# An antibody Fv against a peptidyl-prolyl cis-trans isomerase

Target, a peptidyl-prolyl cis-trans isomerase from Pseudomonadota: MKLLSTAILGLTLTLALTACNKEKTPPAADTPAAASTPAAAPTAEVPTSAPAAAPVAATELQKIDTVVGTGKEAVAGATAVVHYTGWLFVPAAPDRHGDKFDSSVGREPFSFPLGGGQVIKGWDEGVQGMKVGGKRTLIVPASYGYGERGVGPIPPNSNLIFDVELLDVK

Starting Fv, with its heavy (H:) and light (L:) chains each numbered sequentially: VH: QITLKESGPTLVKPTQTLTLTCTFSGFSRNTGLIEVSWIRQPPGKALEWLASIFQLGQKSNNPSLKSRLTVTKDTSKNQVVLTMTNMDPVDTATYYCARIDYRLYPDDLTMVWGQGTLVTVSS VL: DIQMTQSPSSLSTSVGDRVTITCRASQGISDGLAWYQQKPGKAPKLLIYAASNLYSGVASRFSGSGSGTDFTFTISSLQPEDVATYFCQQTYYYPWTFGQGTKLEIK

Here is the predicted structure of the unmutated complex.
Amino acid sequence: MKLLSTAILGLTLTLALTACNKEKTPPAADTPAAASTPAAAPTAEVPTSAPAAAPVAATELQKIDTVVGTGKEAVAGATAVVHYTGWLFVPAAPDRHGDKFDSSVGREPFSFPLGGGQVIKGWDEGVQGMKVGGKRTLIVPASYGYGERGVGPIPPNSNLIFDVELLDVK
Amino acid sequence: QITLKESGPTLVKPTQTLTLTCTFSGFSRNTGLIEVSWIRQPPGKALEWLASIFQLGQKSNNPSLKSRLTVTKDTSKNQVVLTMTNMDPVDTATYYCARIDYRLYPDDLTMVWGQGTLVTVSS
Amino acid sequence: DIQMTQSPSSLSTSVGDRVTITCRASQGISDGLAWYQQKPGKAPKLLIYAASNLYSGVASRFSGSGSGTDFTFTISSLQPEDVATYFCQQTYYYPWTFGQGTKLEIK
Repeated sequence: MKLLSTAILGLTLTLALTACNKEKTPPAADTPAAASTPAAAPTAEVPTSAPAAAPVAATELQKIDTVVGTGKEAVAGATAVVHYTGWLFVPAAPDRHGDKFDSSVGREPFSFPLGGGQVIKGWDEGVQGMKVGGKRTLIVPASYGYGERGVGPIPPNSNLIFDVELLDVK
Repeated sequence: QITLKESGPTLVKPTQTLTLTCTFSGFSRNTGLIEVSWIRQPPGKALEWLASIFQLGQKSNNPSLKSRLTVTKDTSKNQVVLTMTNMDPVDTATYYCARIDYRLYPDDLTMVWGQGTLVTVSS
Repeated sequence: DIQMTQSPSSLSTSVGDRVTITCRASQGISDGLAWYQQKPGKAPKLLIYAASNLYSGVASRFSGSGSGTDFTFTISSLQPEDVATYFCQQTYYYPWTFGQGTKLEIK
């Protein structure tokens, strides 16, 4: 479970003893958001981030099929039923997984109308074309994700990486 | 739908540790990013955020109070617990828990507050 | 920490009047701002999120606008039940920080 400390609620600022929410982490450029305050444990902190350092390392949505499904295709207008896990995208980390911020694994699958604007843009575009039984990694630029405002454990201007398994299309 | 209730002692002596429990009841759906926050309000003053815990156990604490705060959750009991050490009379406040269910869409959320509990710190 | 400066600190006006409350952030927070209503002895009630989105079940006379550092909350036509204290909150960075509030009264 994670935030969108949404815009509104959004998020916020990291910290450990070296919290960066001070003078260093205005959100990038003209916006962004989520950041935060550290706790002691490594999983604990929702960071207040430094300005996103990343130059636009990812300006485009990337879709990487790790398993190609054989069932019904997810098209705009259908309801997709998925399991997913989401992490901050950290290019230098193993599998490029930074901190995990959410997962449906161990909970009910998540259902959403595909292309309906009820999920971040990276999902509305990125899940299209999957077939049931498929698994896809989505690398989601901040502009296709939570943008400048961020969400809870997702700092402003964060690029994200998701593993998505398409379970059903209705 | 879902409701929240804060429980714990209402009177604490200086230097003692405060433990507050936020209990959720009613219908709850696994829909997205879930944040549970502790927020306090001293009498007649602005709200102050204390800490948040997310569904996967990630935490964020107010840096001005970081060393004093511990937040944990017990999903099987639908509870989140705040522990705050070394209480002082300036910590007298109404303490709230709030639950935010973010959808994966940034402009769609639900928010529920508990009614709050006044904690007085005095000898 | 991002400081939220809210004005005015109190406001007294008549039923039917337009009410405007402003909130200024000490640095840019994009649209990461919420507005709350709080009545004595009650928890805050969310009215506006993401600067301008009306929360579900909130009357349409409430609105918000702004981006960056300057934000405005408006009640288009004040009703008797709107007597309360109103707060802004930035939600862009942790720690979340709140304005000191505007006490709204009917004269």

Every binding outcome here is computed from predicted structures, and nothing is measured.

## The heavy-chain loops and the CDR-L3 rim

Here is the call for H:T31L/H:Q58W: predicted binding is flat. In CDR-H1, H:Leu31 rests on the target's Phe110 (target residues carry no prefix), which threonine only grazed. In CDR-H2, H:Trp58 trades a hydrogen bond to the Lys100 backbone for packing that includes Gly152 and Pro153. Contacts with Tyr146 and Glu148 are lost as the pose shifts, perhaps cancelling any benefit. The starting Fv remains the parent sequence, which changes only when a mutant outranks it.

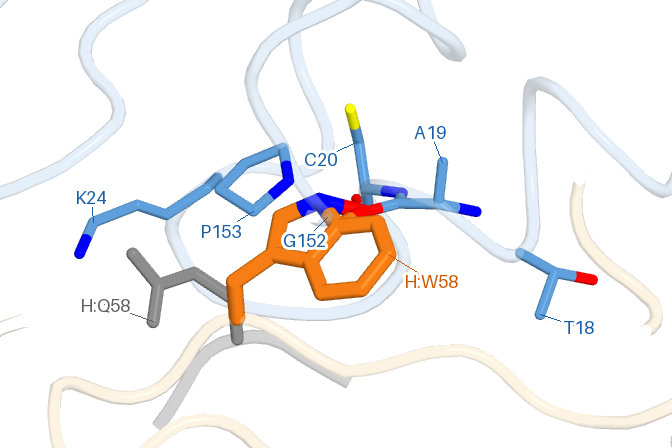
H:Q58W near Ala19, Cys20, Gly152 and Pro153, with the old binder laid onto the new pose, the old side chain gray, the new one orange and target residues blue. The close-ups each come from a single predicted structure, whose polar contacts are dashed; only those that persist from model to model count as bonds in the text.

L:Q27M/L:Y94T makes no appreciable difference to modelled complex formation. CDR-L1 loses a glancing contact with Pro26, and CDR-L3 loses the ring that lay on Gly152. H:Tyr102 now reaches that glycine and may compensate.

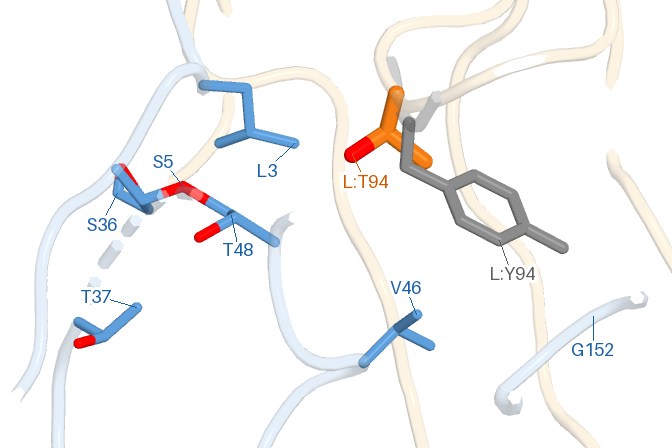
L:Y94T with Ser36, Thr37 and Gly152.

H:Q58Y/H:P106H is predicted to be a far worse binder, and it cannot be placed reliably on the target. In the parent sequence, H:Pro106 of CDR-H3 lies against Tyr146 and hydrogen-bonds through its backbone to Arg149. Since H:Gln58 has already tolerated an aromatic replacement, losing the rigid proline is the likelier cause.

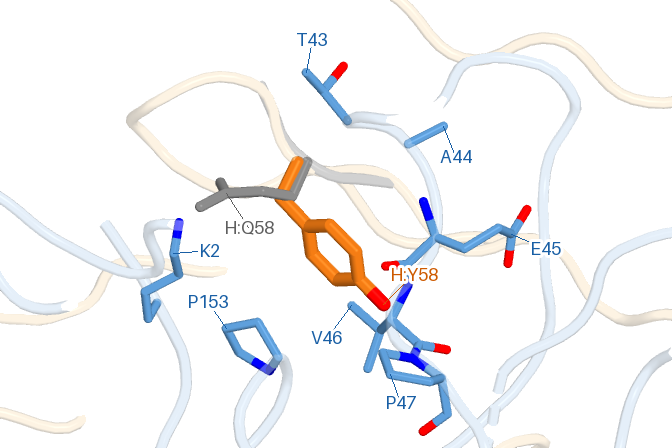
H:Q58Y, laid onto the earlier pose, near Glu45, Val46 and Pro153.

The computed outcome of H:G32K/H:L33I is a loss of binding, with the pose left uncertain. In CDR-H1, H:Leu33 had met Phe101, Asp102 and Val151, while H:Gly32 skirted Tyr84, Asp102 and Arg107. Lysine may crowd that space or disfavor a backbone shape that glycine allows.

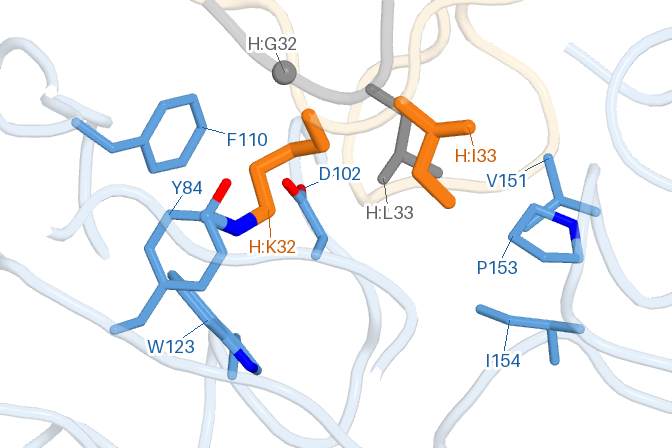
H:G32K/H:L33I among Tyr84, Asp102, Phe110 and Val151.

For H:Y102W/L:Y93S, the call is unchanged predicted binding. Although the pose differs, tryptophan keeps tyrosine's contact with Val151, suggesting that either ring serves in this part of CDR-H3. L:Ser93 lets go of Pro26 at no evident net cost.

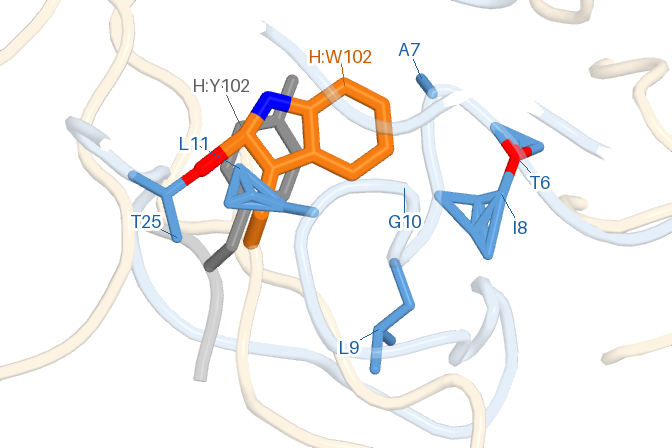
H:Y102W with Thr6, Ile8 and Leu9.

H:I100F/H:Y102V/H:M111L, all in CDR-H3, reduces modelled complex formation and yields no dependable pose. Of the original residues, only H:Tyr102 touched the target consistently. Valine may be too short to cover Val151, or the other replacements may disturb the loop's support.

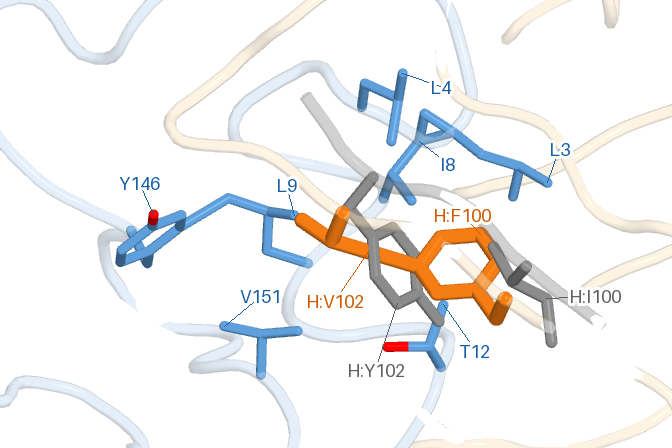
H:I100F/H:Y102V with Tyr146 and Val151.

H:L33I/H:L56A/L:Y94R is expected to be a neutral change. In a different pose, H:Ile33 still meets Phe101 and Asp102. H:Ala56 gives up leucine's packing against Lys100 and Asp102, and L:Arg94 only brushes Gly152. The tolerance of isoleucine here points toward H:G32K as the earlier liability.

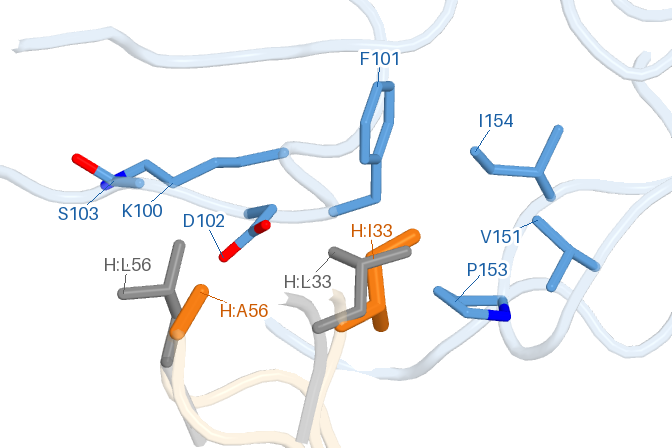
H:L33I/H:L56A beside Lys100, Phe101, Asp102 and Pro153.

The predicted outcome of H:I34Y/H:S60L is no real change in binding. Neither original residue, in CDR-H1 and CDR-H2 respectively, engaged the target. The Fv now sits differently, with H:Tyr34 grazing Arg107 and H:Leu60 against Pro42, contacts that appear to add little.

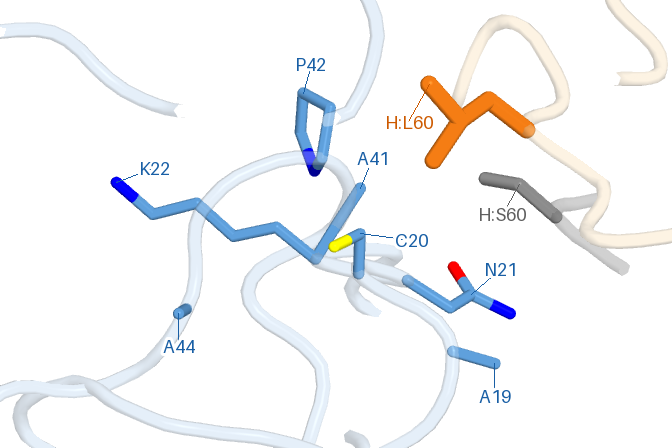
H:S60L near Ala41, Pro42 and Ala44.

## Charged edges and the flanks of CDR-H3

Here is the call for L:D31E/L:Y94E: predicted binding is sharply down, and no trustworthy pose emerges. L:Asp31 of CDR-L1 had formed a salt bridge with Arg149, and the longer glutamate may misplace that charge. L:Glu94 also puts an acid where a ring covered Gly152, so either replacement could contribute.

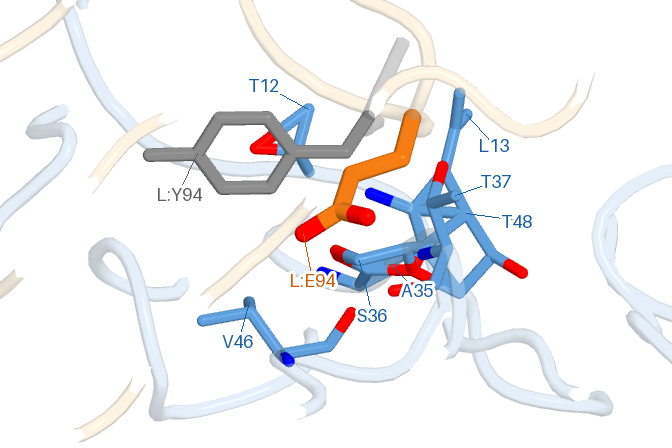
L:Y94E, laid onto the earlier pose, near Ser36, Thr37 and Val46.

For H:I100F/H:L109D, the modelled consequence is a loss in complex formation, with the pose unresolved. Neither original residue had a lasting target contact, so contacts do not explain the result. An effect on the shape of CDR-H3 is possible.

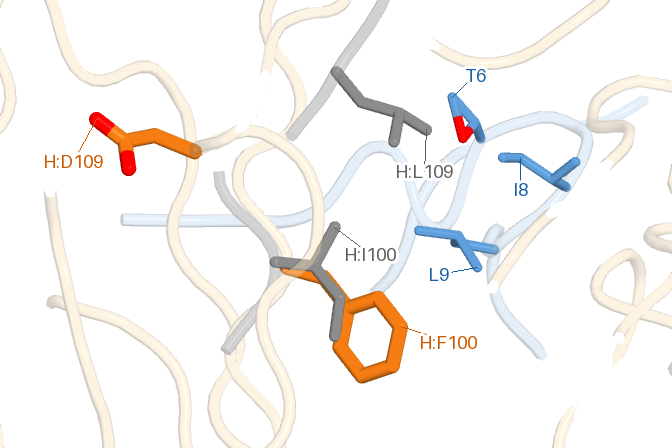
H:I100F/H:L109D, laid onto the earlier pose, with Thr6, Ile8 and Leu9.

H:E35V/H:L56D/H:I100F is predicted to be a much poorer binder and finds no convincing placement. Only H:Leu56 had engaged the target, and aspartate there would exchange nonpolar packing for a like charge beside Asp102. H:I100F, now shared by three weaker-ranked mutants, is also suspect, though never tested alone.

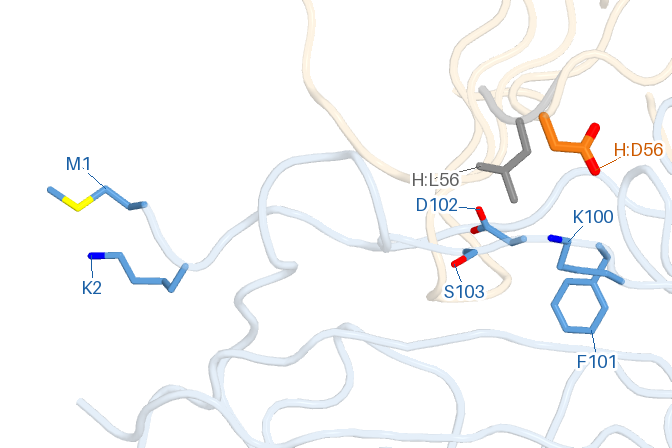
H:L56D beside Lys100, Phe101, Asp102 and Ser103.

The computed outcome of H:T31E/H:Y102D is a loss of binding, without a reliable pose. Glutamate might seem to suit nearby Arg107, but aspartate removes the ring that lay on Val151. As with H:Y102V, the loss of aromatic cover is a plausible cause.

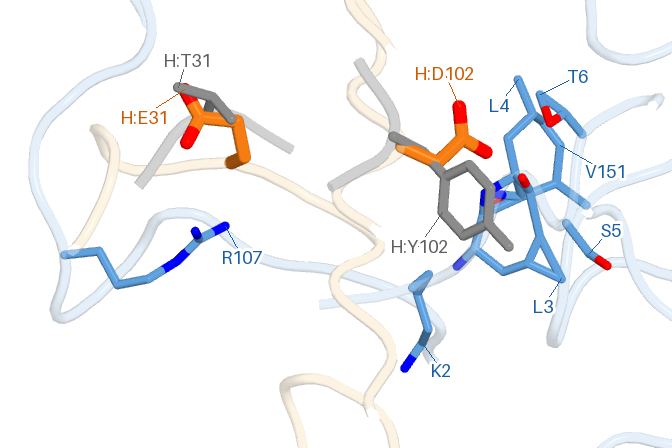
H:T31E/H:Y102D, laid onto the earlier pose, with Arg107 and Val151.

## The aromatic pocket and its borders

For H:Y105N/L:Y93I, the call is a large rise in predicted binding. At the tip of CDR-H3, asparagine keeps tyrosine's packing against Gln118 and Val119 and adds a hydrogen bond to the Gly117 backbone. L:Ile93 releases Pro26, and as the pose shifts, H:Leu104 leaves Val119 and L:Tyr92 loses its hydrogen bond to Glu148. A compact amide may suit this stretch of backbone better than a bulky ring, although the two replacements cannot be separated. This mutant becomes the parent sequence.

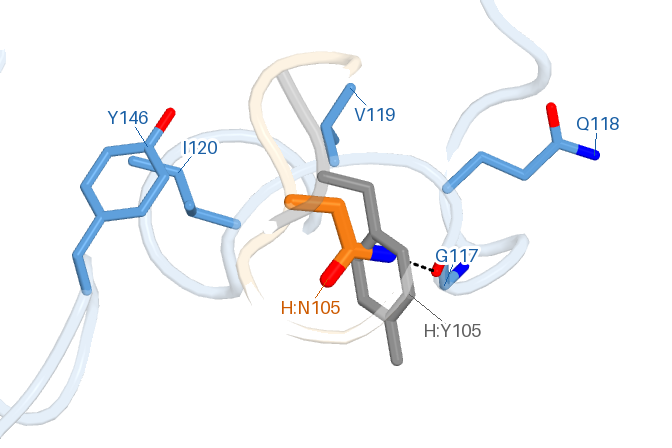
H:Y105N beside Gly117, Gln118 and Val119.

H:D107Q/L:A50W brings a gain in modelled complex formation. H:Gln107 surrenders a salt bridge to Arg149, while L:Trp50 of CDR-L2 lies against that arginine, which alanine scarcely reached. An indole is a good partner for a guanidinium group and may more than repay the lost charge pair. Elsewhere, H:Pro106 gains Ile120 and L:Ile93 gains Pro156, while L:Tyr94 leaves Gly152. Both replacements are carried forward.

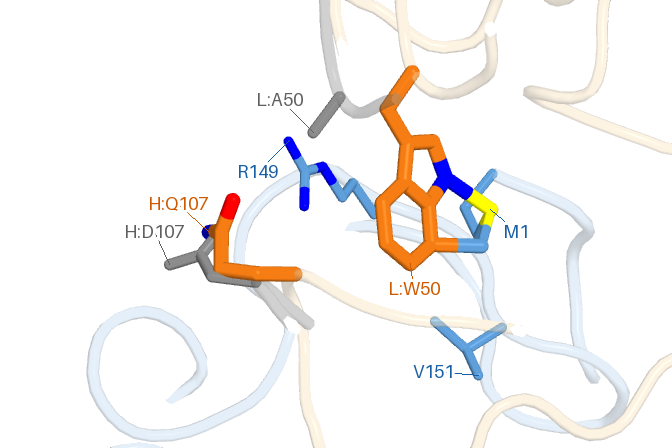
H:D107Q/L:A50W with Arg149 and Val151.

H:L33M/H:L56F/H:R103T is expected to be a better binder. H:Met33 retains Phe101 and Asp102 but drops Ile154, and H:Phe56 extends leucine's packing along Lys100, Phe101 and Asp102 to Ser103. The backbone of H:Thr103 hydrogen-bonds to Tyr146, which arginine only skimmed, and neighboring H:Leu104 reaches Phe162. Broader cover of the strand and better seating of CDR-H3 may both help. All three replacements join the parent sequence.

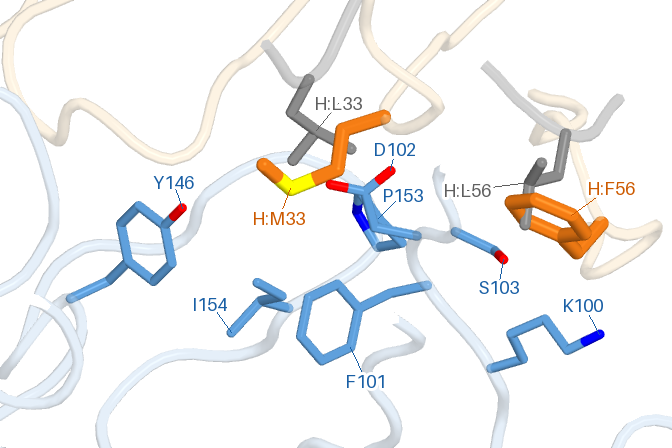
H:L33M/H:L56F along Lys100, Phe101, Asp102 and Ser103.

The predicted outcome of H:M33H/H:P106F/L:D31E is a large loss of binding. H:His33 leaves Phe101 and Asp102 for Pro153. H:Phe106 touches Arg149 but lacks proline's backbone hydrogen bond and its fit against Val119, Ile120 and Tyr146. L:Glu31 fails to keep the salt bridge, and H:Leu104 loses Tyr84. No replacement is isolated, but the result echoes the earlier mutants at H:Pro106 and L:Asp31.

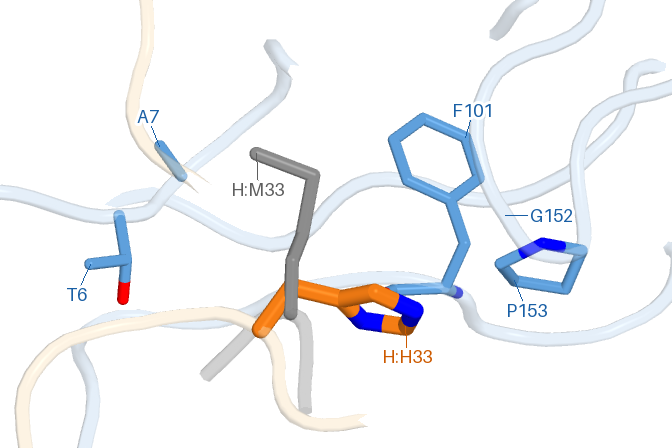
H:M33H near Phe101, Gly152 and Pro153, with the old binder laid onto the new pose.

Here is the call for H:L104M/H:M111E/L:W50A: predicted binding is down. Methionine reproduces leucine's pocket contacts, H:Glu111 stays clear of the target as its predecessor did, and L:Ala50 still touches Arg149. The contacts therefore explain little, though the smaller surface against Arg149 or a lost hydrogen bond from L:Ser30 to Glu148 may matter. The parent sequence stands.

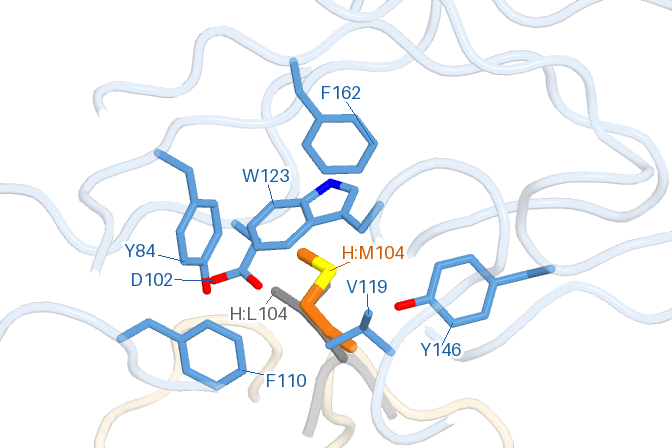
H:L104M among Tyr84, Phe110, Val119, Trp123 and Phe162.

## The whole interface

The best design combines H:L33M/H:L56F/H:R103T/H:Y105N/H:D107Q with L:A50W/L:Y93I. Its interface is modelled with confidence, and its predicted binding is far better than that of the starting Fv.

Its sequence: VH: QITLKESGPTLVKPTQTLTLTCTFSGFSRNTGMIEVSWIRQPPGKALEWLASIFQFGQKSNNPSLKSRLTVTKDTSKNQVVLTMTNMDPVDTATYYCARIDYTLNPQDLTMVWGQGTLVTVSS VL: DIQMTQSPSSLSTSVGDRVTITCRASQGISDGLAWYQQKPGKAPKLLIYWASNLYSGVASRFSGSGSGTDFTFTISSLQPEDVATYFCQQTYIYPWTFGQGTKLEIK

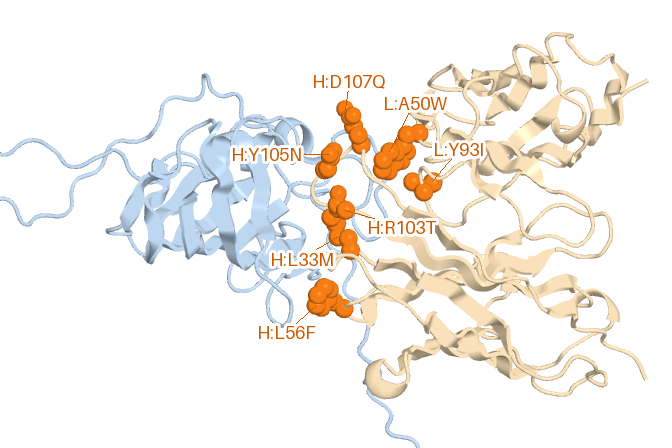
The final complex, with the target pale blue, the binder pale orange and side chains that differ from the start as orange spheres.

The predictions favor a CDR-H3 that seats an aliphatic side chain, H:Leu104, among Tyr84, Phe110, Val119, Trp123 and Phe162 while pairing its backbone with Ile120. Around it they favor an aromatic H:Tyr102 over Val151, the compact polar H:Thr103 and H:Asn105, and a rigid H:Pro106 against Tyr146.

On one side, the strand around Phe101 and Asp102 suits nonpolar cover from H:Met33 and H:Phe56, with H:Gly32 hydrogen-bonding to Asp102 and H:Asn30 to the Arg107 loop. On the other, Arg149 suits the short acid of L:Asp31 together with the broad ring of L:Trp50. H:Gln58 and L:Tyr94 appear more tolerant of change.

The predictions argue against replacing H:Pro106, lengthening L:Asp31, adding bulk at H:Gly32 or H:Ile100, removing the ring of H:Tyr102, or putting an acid in place of H:Phe56. Because every mutant combines replacements, each of these preferences remains an inference.